User: Which surface of the molybdopterin synthase catalytic subunit from Pseudomonadota does this antibody Fv cover?

Target: MAIIDVTDEPIMAGQTYEDFCRDNHAAGGISMFVGRVRGGTTDILELEHYPGMTEKALKEISERATKRFQLIDIVIRHRIGAMKSGEDIVLVLAAAPHRHDAIHAVDYVMDFLKTAAPFWKRLTINGVSSWVDARESDQQAAERWG

Starting design: VH: EVQLQESGPSLVKPSQTLSLTCSVTGDSVTSGLWSWIRKFPGNKLEYMGYIDAFGIIGYHPSLKSRISITRDTSKNQYYLQLNSVTTEDTATYYCARGMMDYWGQGTSVTVSS VL: DIVLTQSPATLSVTPGDSVSLSCRASQSISKYLHWYQQKSHESPRLLIKYRSSLMSGIPSRFSGSGSGTDFTLSINSVETEDFGMYFCQQIEDDLITFGGGTKLEIK

This is the structural model for those sequences.
């Protein structure tokens, strides 16, 4: 059963992975990605979103990935709010009959998530806040999946 | 710097199709969300709809039967079509980036015979 | 549809007055409300996002507050450049809606 959500609480990536493996005993491959906040110990990343549009975008990404890679199951969990260095931002899990599809599905989801989901990003470094620009490479990566 | 510019006719006859273009520089229409908004006489704003990075569309329910939002990634433009216009569609039309931190200057469209 | 009702429709003040503009939502939208200013012959300008987060370059005399269904934009000591239209916008779901606006005008 696919889990697609956005939360202001910790993602609980380890527990989610264990449950996912249990629910997908027949998968030949399971792939996992955890995106984490980088930076110094006082740095804060703040994410905000458009809830309805974000949910729609995440559901569309999951449906496209499932069709393209013949996934058995998928998890996309994205955190919002204020996060410190080392906290988890996003969890993607993909289960497929074959390892190649599971691995590529995670890569696919992350490439589109960075370009399609409408998040505001604000970074605070040493008490100084600034908005984080979209990375140019995210656009090119999404285009490769055509 | 991100810039958006609307273009299209300033006068459209009732029952015709209104077609507008938003030209975008400093960002790509294949990333994020791109919106159309209009302001009626009397200063009422209406969010008309959007196109996202996947090309997925969201439309205002009252417009759903006659609105179309599309894009041309090679020209870095996105478009509004509004079919079967009436005088009540007279408004200033804006394109905006999905976070609406950047708006075009607006283009005034009058629907009149 | 989430309906946003702004009041008053018009607010006449003298520069230096402090004012509050109201936006009421027909259902809870949590903190998912933005405020815009639109001066004559200009495009709308985003002032405050997510109820209370002031956009870069917006004077600190502007502030936002509220939650759920009742929201307020406050301007401490109105300046002549502040006169114009003010709109609230909800972004809680993908059918975005705006309030009817409040006109801030010189008395």
């Amino acid at each position: 059963m696919a889990i697609i959500d956005v939360t202001d609480e910790p993602i609980m990536a380890g527990q989610t992975y264990e449950d996912f493996c249990r629910d997908n005993h027949a998968a030949g491959g399971i792939s996992m990605f955890v995106g984490r906040v980088r930076g110094g110990t006082t740095d804060i990343l703040e994410l905000e979103h458009y809830p309805g549009m974000t949910e729609k975008a995440l559901k569309e990404i999951s449906e496209r990935a499932t069709k393209r890679f013949q996934l058995i199951d998928i998890v996309i969990r994205h955190r919002i709010g204020a996060m410190k260095s080392g906290e988890d931002i996003v969890l993607v899990l993909a289960a497929a009959p074959h390892r190649h599809d599971a691995i590529h599905a995670v890569d696919y989801v992350m490439d589109f998530l960075k370009t399609a989901a409408p998040f505001w990003k604000r970074l605070t470094i040493n008490g100084v806040s600034s908005w984080v620009d979209a990375r140019e490479s995210d656009q090119q990566a999404a285009e490769r999946w055509g | 710097e991100v810039q958006l510019q609307e273009s299209g006719p300033s006068l459209v006859k009732p029952s015709q199709t209104l077609s507008l273009t938003c030209s975008v520089t400093g960002d790509s229409v294949t990333s994020g969300l791109w919106s159309w908004i209009r302001k009626f006489p009397g200063n009422k704003l209406e969010y008309m709809g959007y196109i996202d990075a996947f090309g997925i569309i969201g439309y205002h329910p009252s417009l759903k039967s006659r609105i179309s939002i599309t894009r041309d990634t090679s020209k870095n433009q996105y478009y509004l079509q509004l079919n079967s216009v009436t005088t009540e569609d007279t408004a200033t039309y804006y394109c905006a980036r999905g976070m609406m931190d950047y708006w075009g200057q607006g283009t005034s469209v009058t629907v009149s015979s | 549809d989430i309906v946003l009702t702004q009041s008053p429709a018009t607010l006449s003040v003298t520069p230096g007055d402090s004012v509050s503009l109201s936006c009421r939502a027909s259902q809870s939208i949590s903190k998912y409300l933005h405020w815009y200013q639109q001066k004559s012959h200009e495009s709308p300008r985003l002032l405050i996002k997510y109820r209370s987060s002031l956009m870069s370059g917006i004077p600190s005399r502007f502030s936002g507050s509220g939650s759920g269904t009742d929201f307020t934009l406050s301007i401490n000591s109105v300046e002549t450049e502040d006169f114009g239209m003010y709109f609230c916008q909800q972004i809680e779901d993908d059918l975005i809606t705006f309030g009817g606006g409040t006109k801030l005008e010189i008395k």

Expert: It covers a largely hydrophobic patch including Tyr50, Met53, Ile61, Phe112, Ala116 and Trp120, bordered by charged Glu48, Lys56, Glu60 and Arg64. Every structure and binding outcome here is computed, with nothing measured. Binder residues carry H: for heavy chain or L: for light chain; target residues have no prefix. Numbering is sequential along each chain.

User: The first mutant combines H:S31Y, H:G58D and L:Y32I. H:Ser31 grazes Thr115, H:Gly58 grazes Lys56, and L:Tyr32 hydrogen-bonds to His49 while resting against it and Pro51. Would these edits compromise the binder's hold?

Expert: Yes, the predicted hold is far weaker, so the start remains the working design. No reliable pose emerges, leaving the cause unclear.

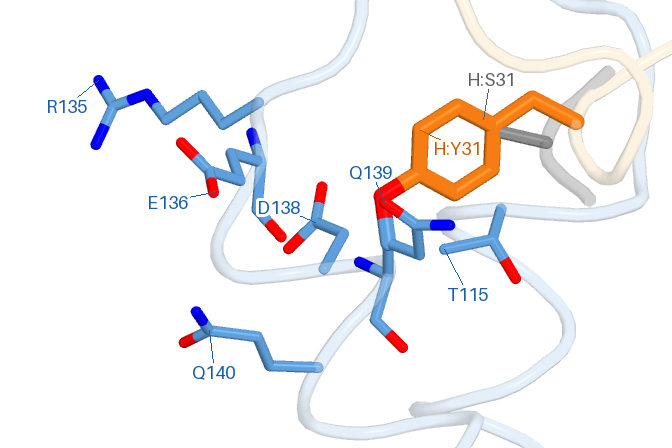
H:S31Y is shown near Thr115 and Gln139, with the old side chain gray, the new one orange and target residues blue. These views use one predicted model apiece and draw its polar contacts as dashes; the description keeps to bonds found in a majority of the models.

User: H:Ile56 rests against Glu60, and L:Lys31 forms a salt bridge with Glu48. Is a mutant with H:I56L and L:K31F going to bind worse?

Expert: No, about equally in the prediction, and neither edit is kept. H:Leu56 touches Lys56 and Glu60, while L:Phe31 lies against Glu48. The salt bridge seems dispensable here, though new contacts may compensate.

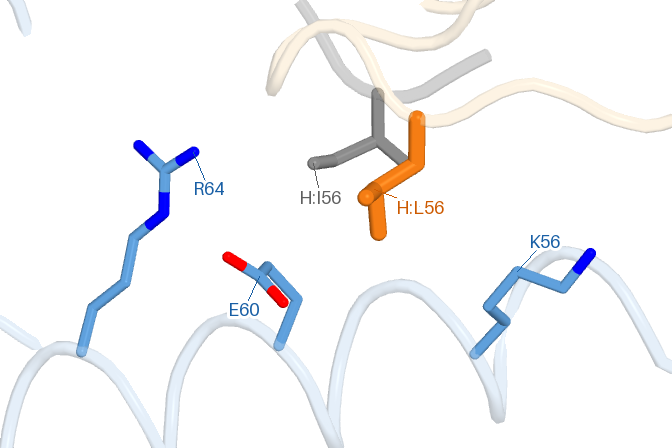
H:I56L is shown with Lys56, Glu60 and Arg64.

User: In CDR-H2, H:Phe54 contacts Glu60, Ile61, Arg64, Phe112 and Ala116, its backbone hydrogen-bonding to Arg64. Does H:F54W enhance binding?

Expert: Yes, it enhances predicted binding and enters the working design. H:Trp54 keeps Ile61, Phe112, Ala116 and the backbone bond. Its larger ring probably fills this hydrophobic site better, outweighing lost light-chain contacts with Glu48 and His49.

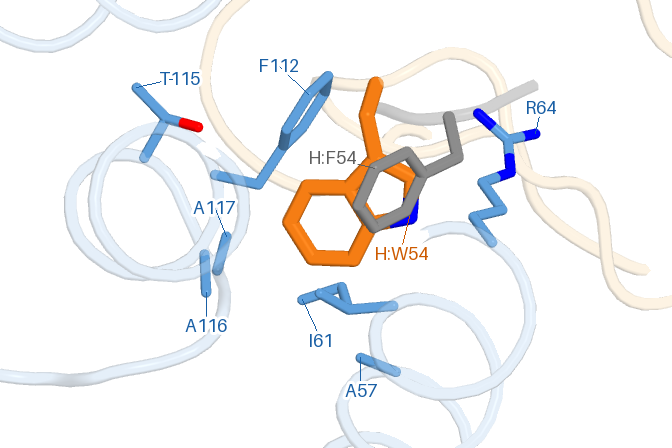
H:F54W is shown among Ile61, Arg64, Phe112 and Ala116.

User: H:Tyr50 touches Met53, framework L:Lys49 touches Trp131, and H:Met99 meets Tyr50 and Trp120, with a backbone hydrogen bond to Tyr50. Where does a mutant with H:Y50D, H:M99I and L:K49L stand against the working design?

Expert: Level in predicted binding, so it is set aside. H:Asp50 only brushes Met53, H:Ile99 keeps the backbone bond and meets Trp120 and Asp133, and L:Leu49 contacts Trp120. Gains and losses may cancel.

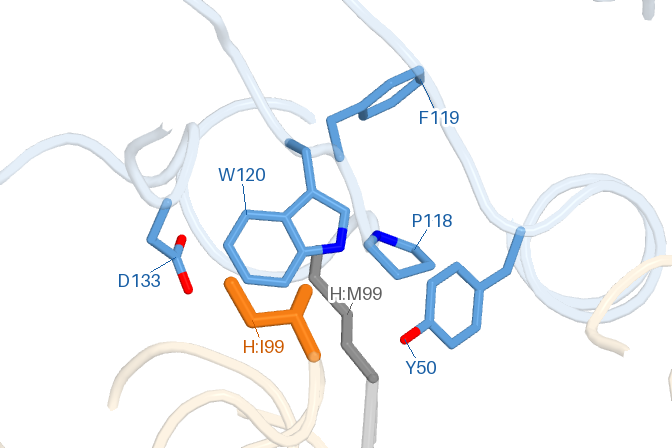
H:M99I is shown with Tyr50, Trp120 and Asp133.

User: In CDR-L3, L:Ile91 lies against Tyr50 and L:Asp94 against Gly52. Categorise L:I91V with L:D94E: affinity-enhancing, affinity-reducing or affinity-neutral.

Expert: Affinity-enhancing, as modelled, and both carry forward. L:Val91 retains Tyr50, while L:Glu94 reaches Lys56 as well as Gly52. The longer acidic side chain may suit that lysine, but neither edit is isolated, and the heavy chain also gains contacts, including a salt bridge from H:Asp27 to Arg135.

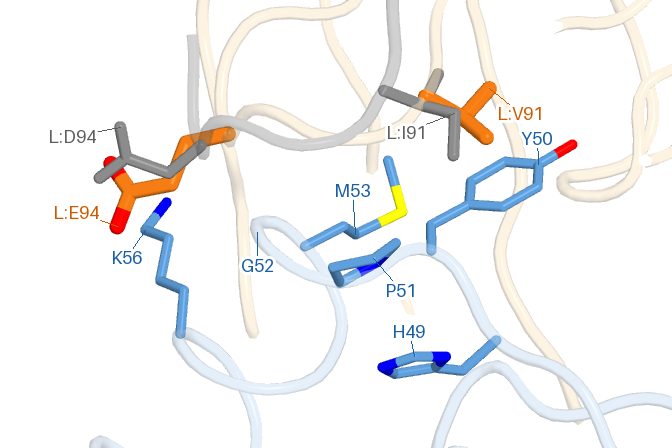
L:I91V and L:D94E are shown with Tyr50, Gly52 and Lys56.

User: In CDR-H1, H:Ser31 hydrogen-bonds to Arg135 and the Thr115 backbone and touches Ser137; H:Leu33 contacts Met53 and Pro118. Would H:S31I with H:L33T compromise the hold?

Expert: Unlikely; the predicted hold stays about the same, and the working design stands. H:Ile31 leans on Thr115, and H:Thr33 only skims Met53 and Ala116. New packing between H:Ala53 and Ala116 may help offset the losses.

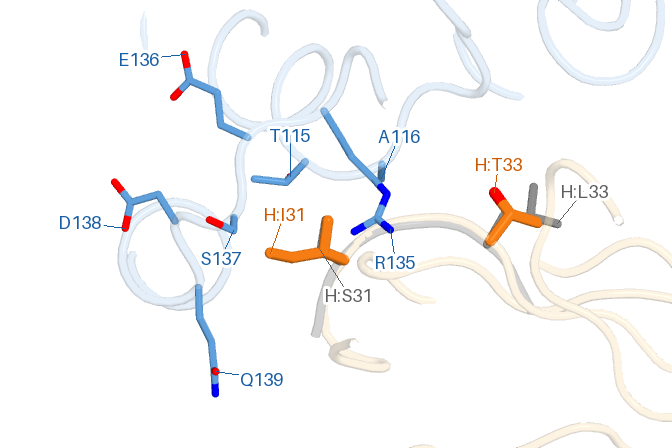
H:S31I and H:L33T are shown with Thr115, Ala116 and Arg135.

User: In CDR-L1, L:Lys31 pairs with Glu48, and L:Tyr32 lies against His49 and Pro51. Is a mutant with L:K31A and L:Y32W going to bind worse?

Expert: Yes, it is predicted to bind worse and is dropped. L:Ala31 has no lasting contact, while L:Trp32 keeps both neighbours. Losing the salt bridge is tolerated earlier, and L:Lys49 now pairs with Glu48, so the bulkier ring may be responsible.

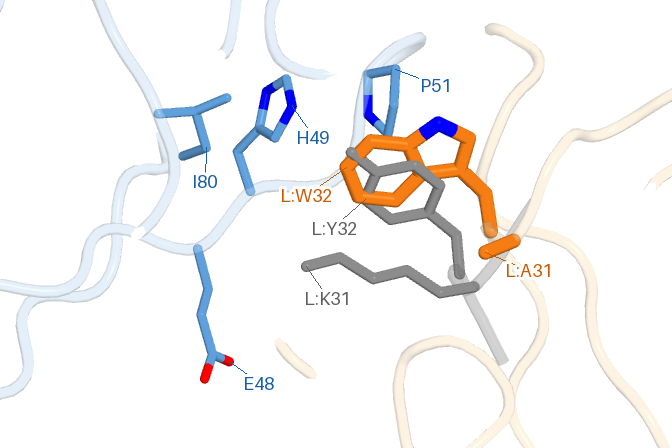
L:Y32W and L:K31A are shown with Glu48, His49 and Pro51.

User: H:Gly58 brushes Lys56, and L:Glu94 contacts Gly52 and Lys56. Does H:G58P with L:E94P enhance binding?

Expert: No, predicted binding falls sharply, and neither is kept. H:Pro58 makes no stable contact, L:Pro94 retains only Gly52, and H:Trp54 loses its backbone bond to Arg64. Proline's restricted backbone may distort either loop.

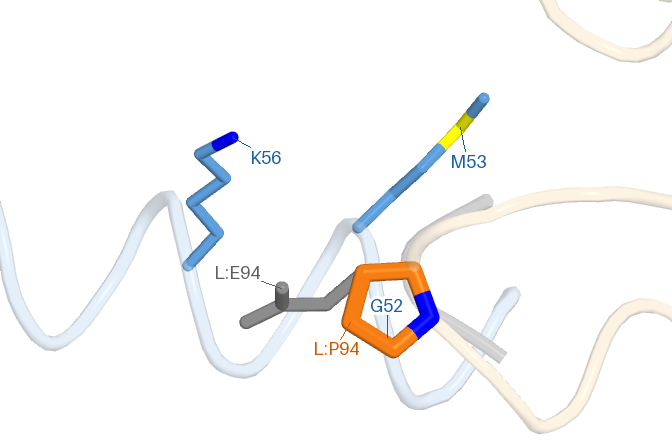
L:E94P is shown with Gly52, Met53 and Lys56.

User: H:Ser31 still bonds to Thr115 and Arg135. H:Trp54 now contacts Ile61, Tyr108, Asp111, Phe112, Ala116 and Trp145, hydrogen-bonding to Arg64 and Thr115. Where does H:S31R with H:W54F stand?

Expert: Behind the working design in predicted binding, so it is discarded. H:Arg31 bonds to the Arg135 backbone and touches Gln139. H:Phe54 lacks the Thr115 bond and misses Tyr108, Asp111 and Trp145. That likely contributes, given the earlier advantage of tryptophan alone.

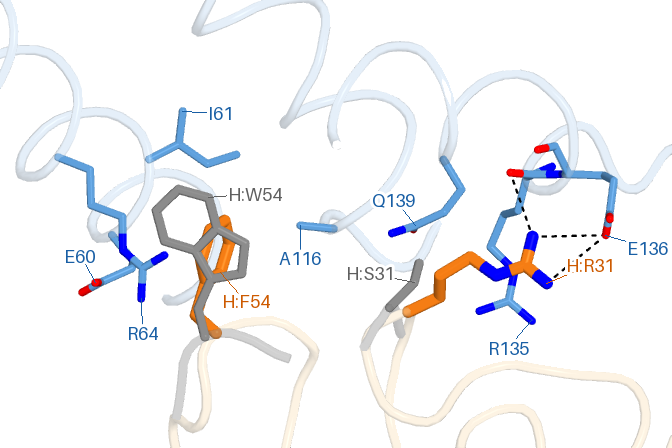
H:W54F and H:S31R are shown with Ile61, Arg64 and Arg135, the old binder overlaid on the new pose.

User: In CDR-H3, H:Gly98 grazes Tyr50, while H:Met99 bonds to it through the backbone and touches Trp120 and Asp133. L:Asp93 skims Gly52. How would you categorise the effect of H:G98L, H:M99P and L:D93A on affinity?

Expert: Affinity-enhancing by prediction; all three join the working design. H:Leu98 nestles against Tyr50 and Met53, H:Pro99 keeps Trp120, and L:Ala93 still only skims Gly52. Leucine plausibly fills hydrophobic space that glycine leaves empty, though its contribution is not isolated.

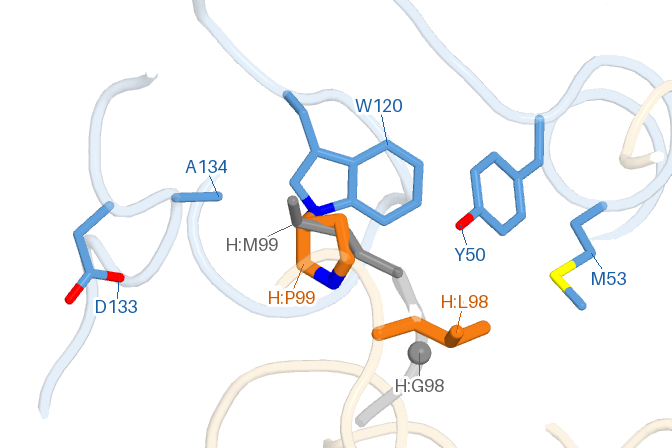
H:M99P and H:G98L are shown with Tyr50, Met53 and Trp120.

User: H:Ser31 bonds to the Thr115 backbone, and L:Tyr32 contacts His49 and Pro51. Would H:S31N with L:Y32L compromise the hold?

Expert: Yes, severely in the prediction, so both are dropped. H:Asn31 merely brushes Thr115 and Ala134, L:Leu32 keeps only Pro51, and H:Gly32 loses its backbone bond to Thr115. Two separate anchors may be loosening together.

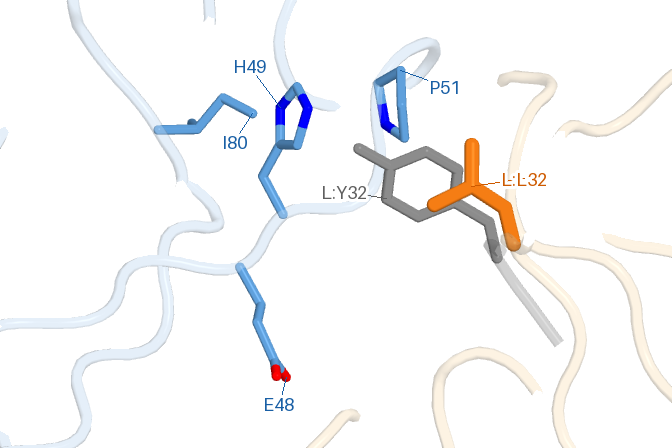
L:Y32L is shown with His49 and Pro51.

User: H:Ser31 bonds to Thr115, H:Leu33 touches Pro118, and H:Leu98 meets Tyr50 and Met53. Is a mutant with H:S31I, H:L33T and H:L98D going to bind worse?

Expert: Yes, worse as modelled, and the working design stays. H:Ile31 contacts Thr115, Asp138 and Gln139, H:Thr33 makes only glancing contacts, and H:Asp98 keeps Tyr50 but loses Met53. The first two edits are neutral together in an earlier background, suggesting that the cost comes from putting a charge in this hydrophobic spot.

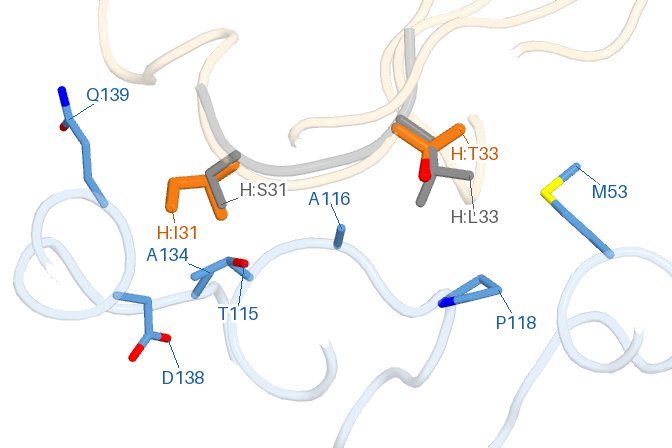
H:S31I and H:L33T are shown with Met53, Thr115 and Pro118.

User: H:Gly55 grazes Arg64, and L:Ile96 in CDR-L3 rests against Tyr50 and Met53. Does H:G55D with L:I96P enhance binding?

Expert: Yes, computed binding improves, and both carry forward. H:Asp55 still only grazes Arg64, and L:Pro96 retains just Met53. These contacts do not explain the gain; charge attraction or loop stiffening is possible.

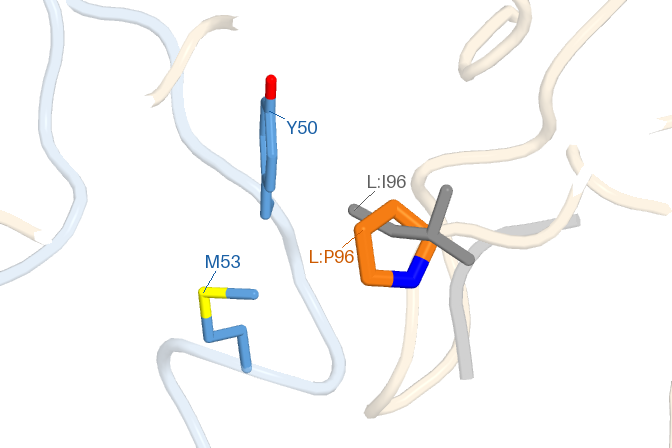
L:I96P is shown with Tyr50 and Met53.

User: H:Asp52 touches Ala116, while H:Trp54 occupies its site around Ile61 and Phe112. Where does H:D52N with H:W54F stand?

Expert: Behind the working design in predicted binding, so neither is adopted. H:Asn52 adds a hydrogen bond to the Ala116 backbone, but H:Phe54 loses Asp111, Trp145 and the Thr115 bond. The smaller ring, lacking tryptophan's hydrogen-bond donor, is again the likely cause.

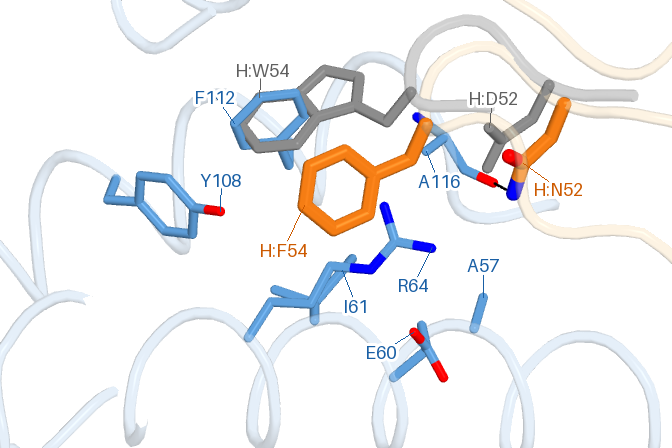
H:W54F and H:D52N are shown with Ile61, Tyr108, Phe112 and Ala116.

User: H:Leu33 contacts Met53 and Pro118; H:Ala53 skims Thr115, Ala116 and Ala142; H:Arg97 sits near the similarly charged Arg135. Categorise H:L33Y, H:A53I and H:R97H together by their effect on affinity.

Expert: Strongly affinity-reducing by prediction, and none is kept. H:Tyr33 retains both partners, H:Ile53 only brushes Thr115, and H:His97 has no persistent contact. The H:Gly32 bond to Thr115 and the H:Asp52 contact with Ala116 disappear, suggesting that added bulk displaces the loops.

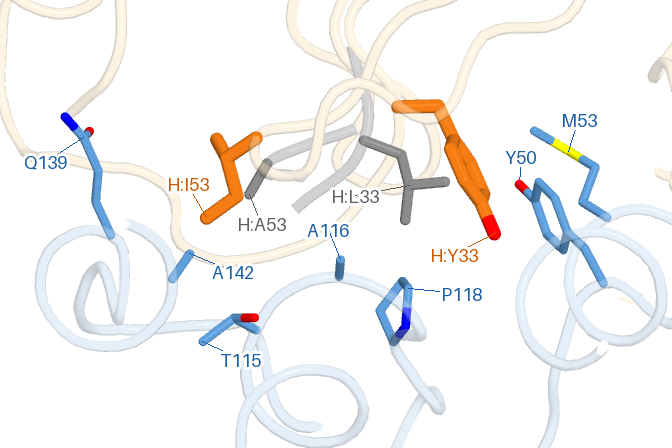
H:L33Y and H:A53I are shown with Met53, Thr115, Ala116 and Pro118.

User: Which design comes out best, and what does this target want?

Expert: The best carries H:F54W, H:G55D, H:G98L, H:M99P, L:I91V, L:D93A, L:D94E and L:I96P. It is predicted to bind far better than the start, with a confidently modelled interface.

Final design: VH: EVQLQESGPSLVKPSQTLSLTCSVTGDSVTSGLWSWIRKFPGNKLEYMGYIDAWDIIGYHPSLKSRISITRDTSKNQYYLQLNSVTTEDTATYYCARLPMDYWGQGTSVTVSS VL: DIVLTQSPATLSVTPGDSVSLSCRASQSISKYLHWYQQKSHESPRLLIKYRSSLMSGIPSRFSGSGSGTDFTLSINSVETEDFGMYFCQQVEAELPTFGGGTKLEIK

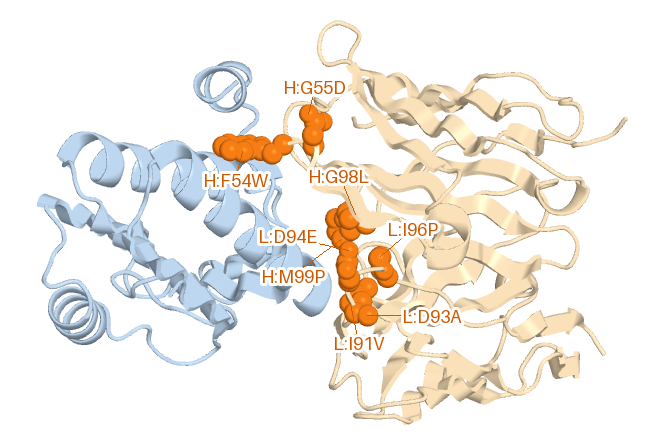
The whole final complex is shown with the target pale blue, the binder pale orange and side chains differing from the start as orange spheres.

The predictions most clearly favor H:Trp54, a large aromatic that sits among Ile61, Tyr108, Phe112 and Trp145 and hydrogen-bonds to Thr115. With less certainty, because the edits come in groups, they favor nonpolar H:Leu98, H:Pro99, L:Val91 and L:Pro96 across Tyr50, Met53 and Trp120, and acidic L:Glu94 paired with Lys56. They also favor retaining L:Tyr32 against His49 and Pro51, and the backbone bond from H:Gly32 to Thr115.

Mutants predicted to bind worse suggest avoiding a smaller ring at H:Trp54, an acid in place of H:Leu98, replacement of L:Tyr32, and combined extra bulk at H:Leu33 and H:Ala53. Proline depends on its site: H:Pro99 and L:Pro96 belong to improved mutants, whereas H:Pro58 with L:Pro94 is strongly disfavored.